# Editing a nanobody against YusQ

The target was the probable tautomerase YusQ from Bacillus.

Target sequence: MPFVQIHLRSGRSEVWLQKLSRTIHQSMIEEINVPEDDYFQVIRQYEKSEFFYDPFYLQVERTDELIYIHFTLKQSRTTEQKKALYRSIASRIHSELGVRKEDVFIMLAGNQDEDWSFGNGRAQMIE

Starting nanobody, numbered sequentially along the chain: EVQLVESGGGLVQPGGSLRLSCAASGFTFSFSFMYWVRQAPGKGLEWVSEISSSGNWKKYPDSVKGRFTISRDNAKNTLYLQMNSLRPEDTAVYYCAKLQFYGGGREYLYRGQGTLVTVSS

Structure prediction before any mutation:
């Protein structure tokens, strides 16, 4: 079960943010086999004084349109699945939301079944 | 080039039903959120329905909720609107639409030529 944290500058409409969330989820469904209703995300918007990035690190030019996407998910996906996920997210966000692919920043943190409690103080994945 | 072609409009009595279709081309339909919008005589555009790219998420205003159902067939590049329990106030030209975002928060609504729905006794 993935948890997605999305961080970006303030100023986008509610419709745009909703489309961003759904677009990322669709890439997860198609590229890493996430069920459609396995949908847990937060979006956090920032003022200029709270949002920092290097404009050129690793020869990628970044702008204030930068989106940080942080995934926490079970460590079971292959490198090929992860690469496909990165490409799909960047491509869909570009085509549907008008954000440059250079401004799509993705990081994955893997964990284990015992690292999840979906409520009620239970560890449902190891029961 | 984005092309959207609506069909299925017509004259129907109050309480009746119609199903609208929209043939889409010139873009990756399966990536795109799609919309139905309408324009009643002498009025501005009114949003009627929204559907996500896979069809797993749909949204309606209160004026049509429970009576209208949006759906899509991504294999056929086709969008649908099932309209039930039609009322005279649903009389309008109905447009299939795609909302495209560009950099810097700019947006543009592509729509077809529309199909007329008349609800009258």
């Amino acid at each position: 079960m993935p948890f997605v944290q999305i961080h970006l500058r303030s100023g986008r409409s509610e419709v745009w943010l909703q489309k961003l969330s759904r677009t990322i989820h669709q890439s997860m469904i198609e590229e890493i086999n996430v069920p459609e209703d396995d949908y847990f995300q937060v979006i956090r918007q920032y003022e200029k004084s709270e949002f920092f990035y290097d404009p050129f690190y690793l020869q990628v030019e970044r702008t204030d349109e930068l989106i940080y996407i942080h995934f926490t998910l079970k460590q079971s996906r292959t490198t090929e699945q992860k690469k496909a996920l990165y490409r799909s997210i960047a491509s869909r966000i570009h085509s549907e939301l008008g954000v440059r692919k250079e401004d799509v920043f993705i990081m994955l943190a893997g964990n284990q079944d015992e690292d999840w409690s979906f409520g009620n103080g239970r560890a449902q994945m190891i029961e | 080039e984005v092309q959207l072609v609506e069909s299925g409009g017509g004259l129907v009595q109050p309480g009746g039903s119609l199903r609208l279709s929209c043939a889409a081309s010139g873009f990756t339909f399966s990536f795109s959120f799609m919309y139905w919008v309408r324009q009643a005589p002498g009025k501005g555009l009114e949003w009627v329905s929204e559907i996500s790219s896979s069809g797993n998420w749909k949204k309606y205003p209160d004026s049509v909720k429970g009576r209208f159902t949006i759906s899509r067939d991504n294999a056929k590049n086709t969008l649908y609107l099932q309209m039930n329990s039609l009322r005279p106030e649903d009389t309008a030209v109905y447009y299939c639409a795609k909302l495209q975002f560009y950099g810097g928060g700019r947006e543009y609504l592509y729509r077809g030529q529309g199909t007329l729905v008349t609800v009258s006794s």

All structures and binding outcomes here were computed, with no measurements behind them.

## 1. S53Q and N56R

Relative to the starting nanobody, S53Q with N56R made the predicted interaction stronger. In CDR2, S53 had only grazed target Q26 and R92, whereas the longer glutamine hydrogen-bonded to target T23. R56 lay against target E36, as the asparagine had, and binder W57 traded target Q18 for Y39. Greater reach and a positive charge beside an acid may both have helped. The pair became the current lead.

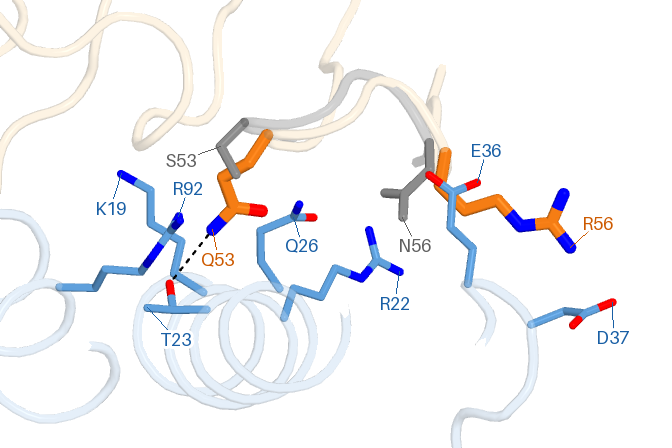
S53Q and N56R, with old side chains gray, new ones orange, and target residues including T23, Q26 and E36 blue. The close-ups each come from a single predicted structure, whose polar contacts are dashed; the description keeps to bonds found in a majority of the models.

## 2. S30D and L99I

The binder with S30D and L99I was expected to bind less avidly than the current lead. In CDR1, a serine that had skimmed target R92 became an aspartate near target E30, a probable repulsion. In CDR3, position 99 lost its backbone hydrogen bond to target K19, perhaps because isoleucine branches close to the main chain. Both edits were dropped.

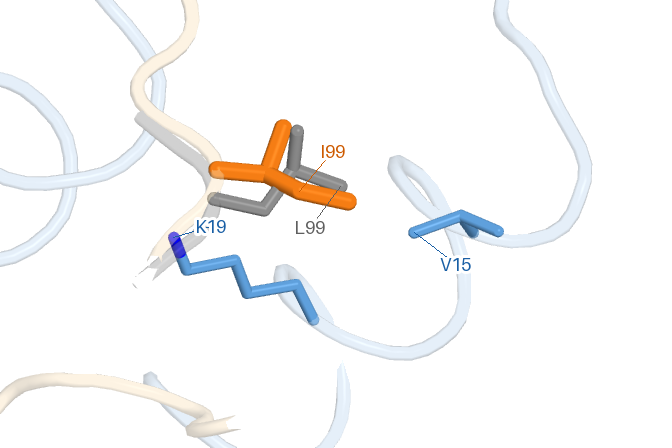
L99I beside target V15 and K19.

## 3. S32H

S32H sent predicted binding down against the current lead. The CDR1 serine had hydrogen-bonded to target E96. Histidine packed against and hydrogen-bonded to target S95 and E96, and binder F33 gained a backbone hydrogen bond to E96. However, E96 lost its packing with binder F31 and its salt bridge with binder K98. The bulkier ring apparently displaced better interactions than it supplied, so serine stayed.

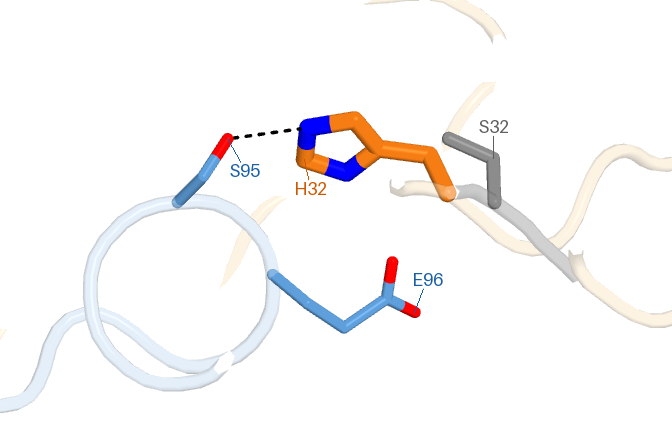
S32H with target S95 and E96.

## 4. E50D

With E50D, computed binding was essentially unaffected. The CDR2 glutamate had only brushed target Q18 and R22, and the shorter aspartate made no lasting contact. There was probably little to lose, and the lead kept E50.

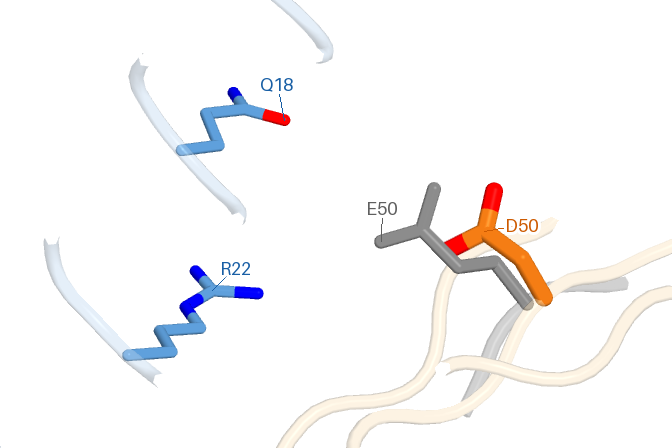
E50D near target Q18 and R22.

## 5. S54L

I'd call S54L neutral for predicted binding. In the current lead, this CDR2 serine lightly touched target Q26 and E36. Leucine rested against Q26, but a hydrophobic group on a polar side chain may have offered little. The edit was not kept.

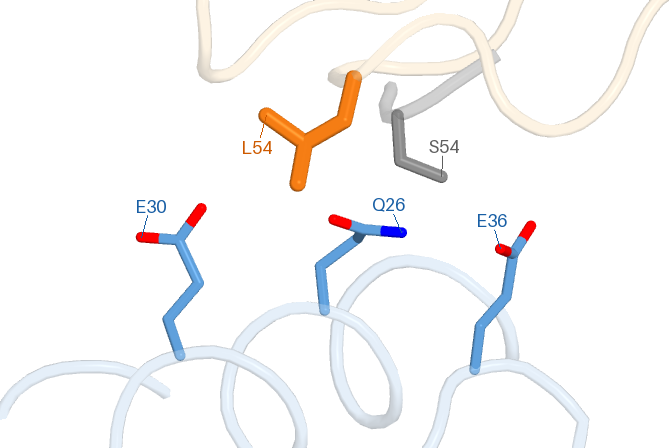
S54L with target Q26, E30 and E36.

## 6. K59S and L99E

Relative to the current lead, K59S with L99E made the modelled interaction far weaker. K59 in CDR2 had scarcely reached target Q18, while L99 in CDR3 had made a backbone hydrogen bond to target K19. The variant could not be placed reliably, leaving no new contacts to interpret, and was discarded. Both designs that replaced L99 had fared worse, hinting that leucine mattered, though neither changed it alone.

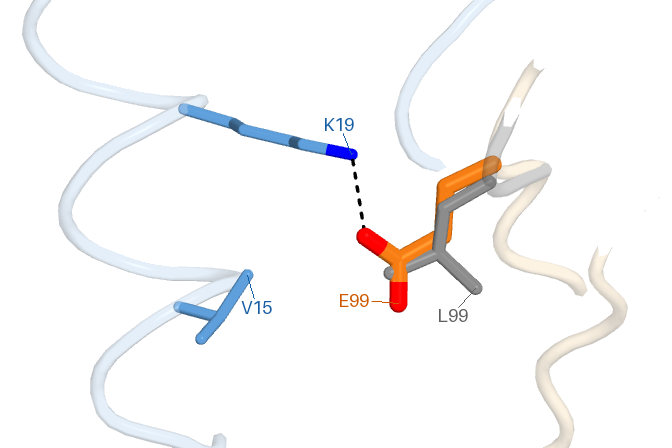
L99E alongside target V15 and K19.

## 7. F33E and S54T

The binder with F33E and S54T was predicted to bind less avidly than the current lead. F33 in CDR1 had lain against target K19 and R22. Glutamate kept the K19 contact and formed a salt bridge with R22, while T54 in CDR2 hydrogen-bonded to target E36.

Elsewhere, binder S32 and Q53 lost their hydrogen bonds to target E96 and T23, and binder K98 came near the like charge of target K19. Those costs seemingly outweighed the local gains, and neither edit was retained.

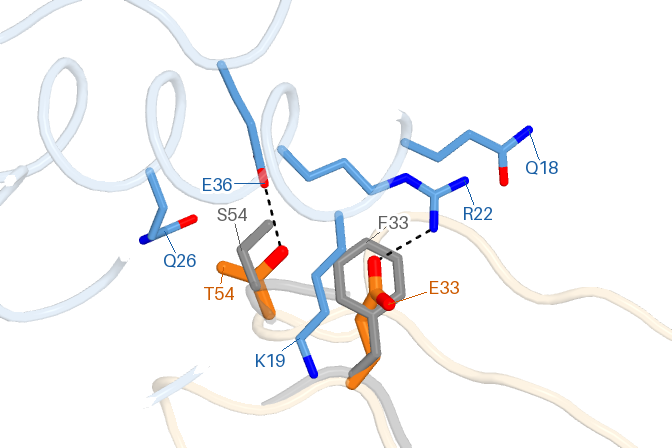
F33E and S54T with target K19, R22, Q26 and E36.

## 8. F31R and Q53V

F31R with Q53V took computed binding far below that of the current lead. F31 in CDR1 had packed against target R92 and E96, and Q53 in CDR2 had hydrogen-bonded to target T23. No dependable arrangement emerged for the variant. Arginine may have been repelled by target R92, and valine's side chain cannot hydrogen-bond, but the effects could not be separated. The lead stood.

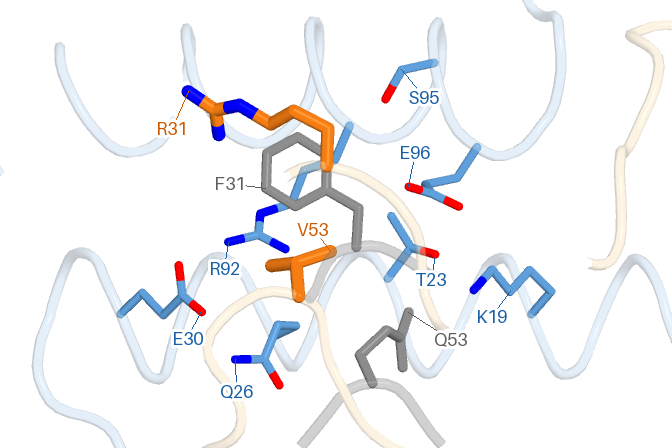
F31R and Q53V with target T23, Q26, R92 and E96.

## 9. G103R

With G103R, predicted binding improved. In the current lead, this CDR3 glycine had made only a glancing contact with target G98. Arginine formed a salt bridge with target E65 and packed along target R100. These gains apparently outweighed the cost of sitting near R100's positive charge, and this design became the current lead.

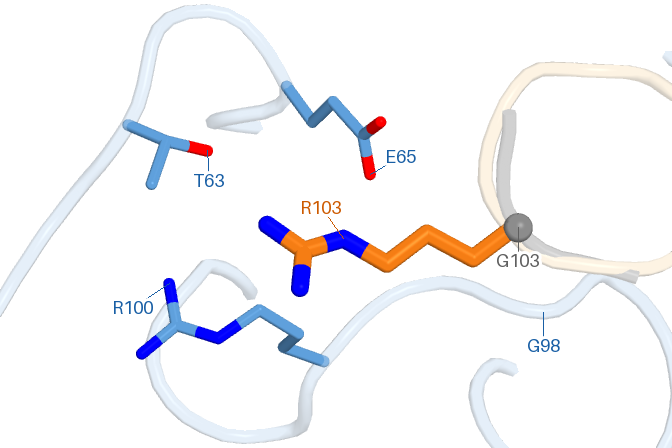
G103R among target T63, E65, G98 and R100.

## 10. K98N

I'd call K98N a heavy loser for predicted binding. The CDR3 lysine had formed a salt bridge with target E96, and the variant had no trustworthy placement. Asparagine is shorter and uncharged, so losing that bridge was the likely cause. K98 stayed.

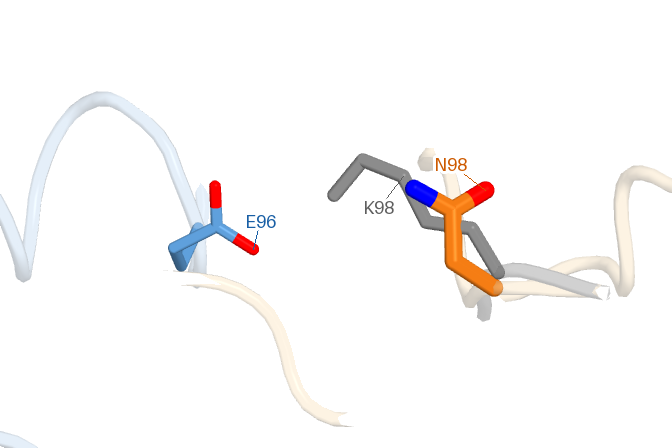
K98N near target E96, with the variant laid onto the earlier design's pose.

## 11. F31Y and S54G

Relative to the current lead, F31Y with S54G made the computed interaction stronger. Tyrosine preserved the aromatic packing of CDR1 against target R92 and E96. In CDR2, glycine only grazed target Q26, where serine had grazed both Q26 and E36. The contacts did not explain the gain, and neither edit could be credited alone. Both joined the current lead.

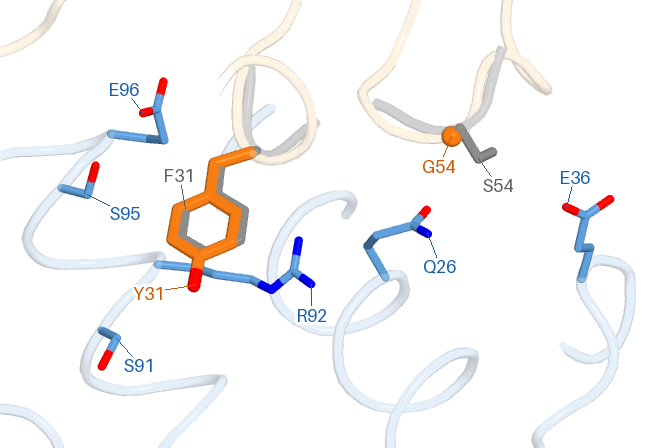
F31Y and S54G with target Q26, E36, R92 and E96.

## 12. Y102R and G105D

The binder with Y102R and G105D was expected to bind far less avidly than the current lead. In CDR3, Y102 had brushed target L97 and G98, and arginine brushed only G98. D105 turned a faint contact with target R12 into a salt bridge. These contacts left the drop unexplained, although losing an aromatic ring or a flexible glycine might have strained the loop. Both edits were dropped.

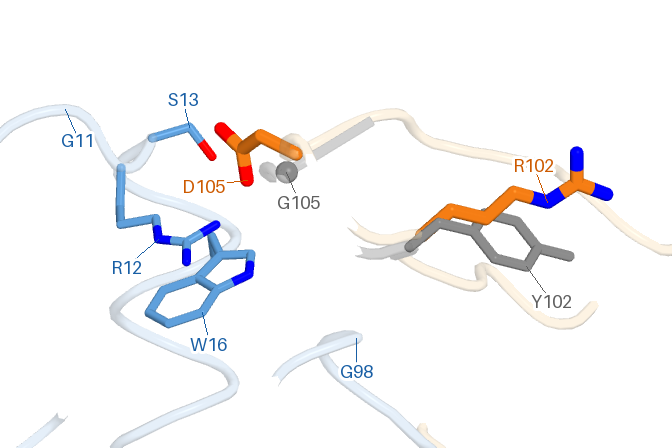
Y102R and G105D near target R12, W16 and G98.

## 13. Y31N

Y31N brought modelled binding down from the current lead. Asparagine still lay against target R92 and E96, so this CDR1 position kept its partners. A small amide probably covered their long side chains less well than a broad ring did. Y31 was retained.

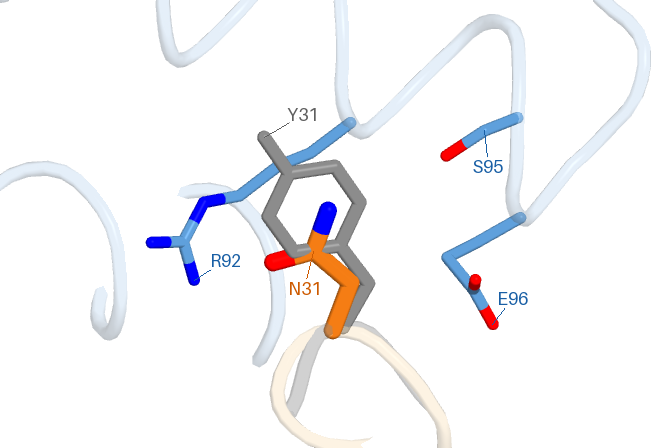
Y31N beside target R92, S95 and E96.

## 14. F33Y

As for F33Y, predicted binding was about the same. Tyrosine kept the CDR1 packing against target K19 and R22 and added a hydrogen bond to R22. Such a bond can merely replace one with water, which may explain the lack of benefit. The lead kept F33.

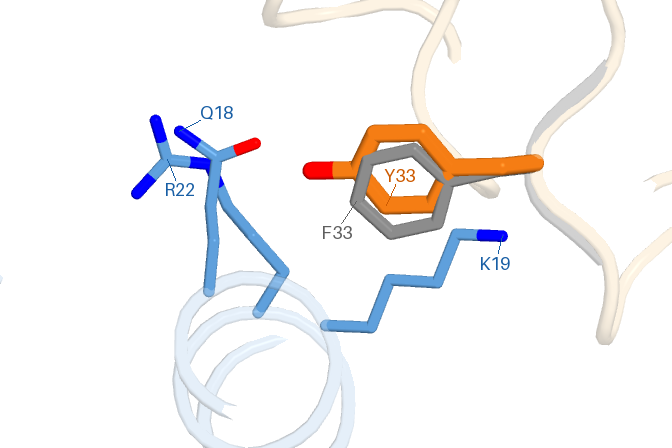
F33Y with target Q18, K19 and R22.

## 15. F33Y and F101R

I'd call F33Y with F101R a loser by a wide margin for predicted binding. F33 had rested on target K19 and R22, and F101 in CDR3 had nestled among target V15, W16, K19 and L97. The variant found no reliable position. Since F33Y alone had been neutral, F101R was the likely cause, presumably because it put a charge on a largely hydrophobic patch. Neither edit was kept.

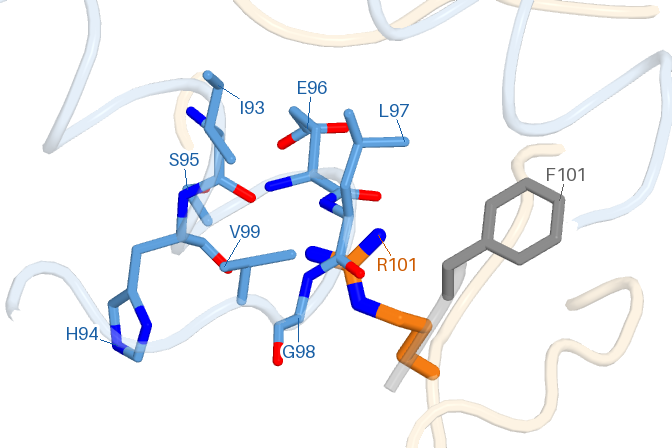
F101R near target E96, L97 and G98, with the variant overlaid on the earlier design's pose.

## The final design and its lessons

Design 11 was the best overall, carrying F31Y, S53Q, S54G, N56R and G103R. It was predicted to bind far better than the start, with a confidently modelled interface.

Final sequence: EVQLVESGGGLVQPGGSLRLSCAASGFTFSYSFMYWVRQAPGKGLEWVSEISQGGRWKKYPDSVKGRFTISRDNAKNTLYLQMNSLRPEDTAVYYCAKLQFYRGGREYLYRGQGTLVTVSS

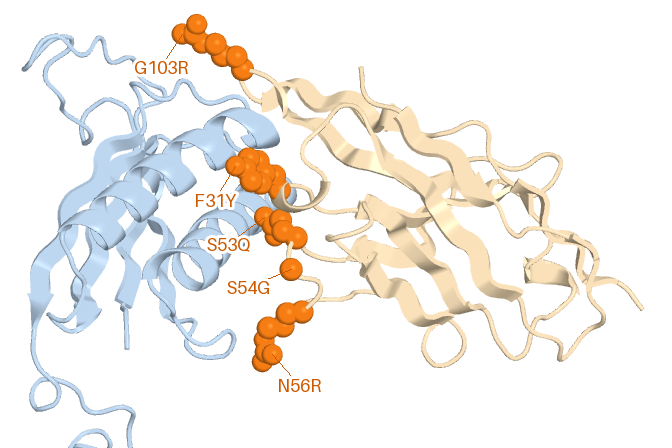
The final complex, with the target pale blue, the binder pale orange, and side chains that differ from the start as orange spheres.

The predictions favored aromatic binder residues against the target's helices: F101 on the patch around W16 and L97, phenylalanine or tyrosine at 33 over K19 and R22, and a ring at 31 over R92 and E96. They also favored long, positive side chains facing acids, with binder K98 at target E96 and binder R103 at target E65. Binder Q53 and R56, reaching target T23 and E36, were favored as a pair. Binder W57 packed against target R22, H25 and Y39, but was never varied.

On the binder, the predictions supported keeping a small serine at 32 and, less certainly, leucine at 99, while 50 and 54 tolerated some change. They disfavored swapping aromatic rings for charged or small polar groups, and gaining a new hydrogen bond or salt bridge at the expense of the network around target E96.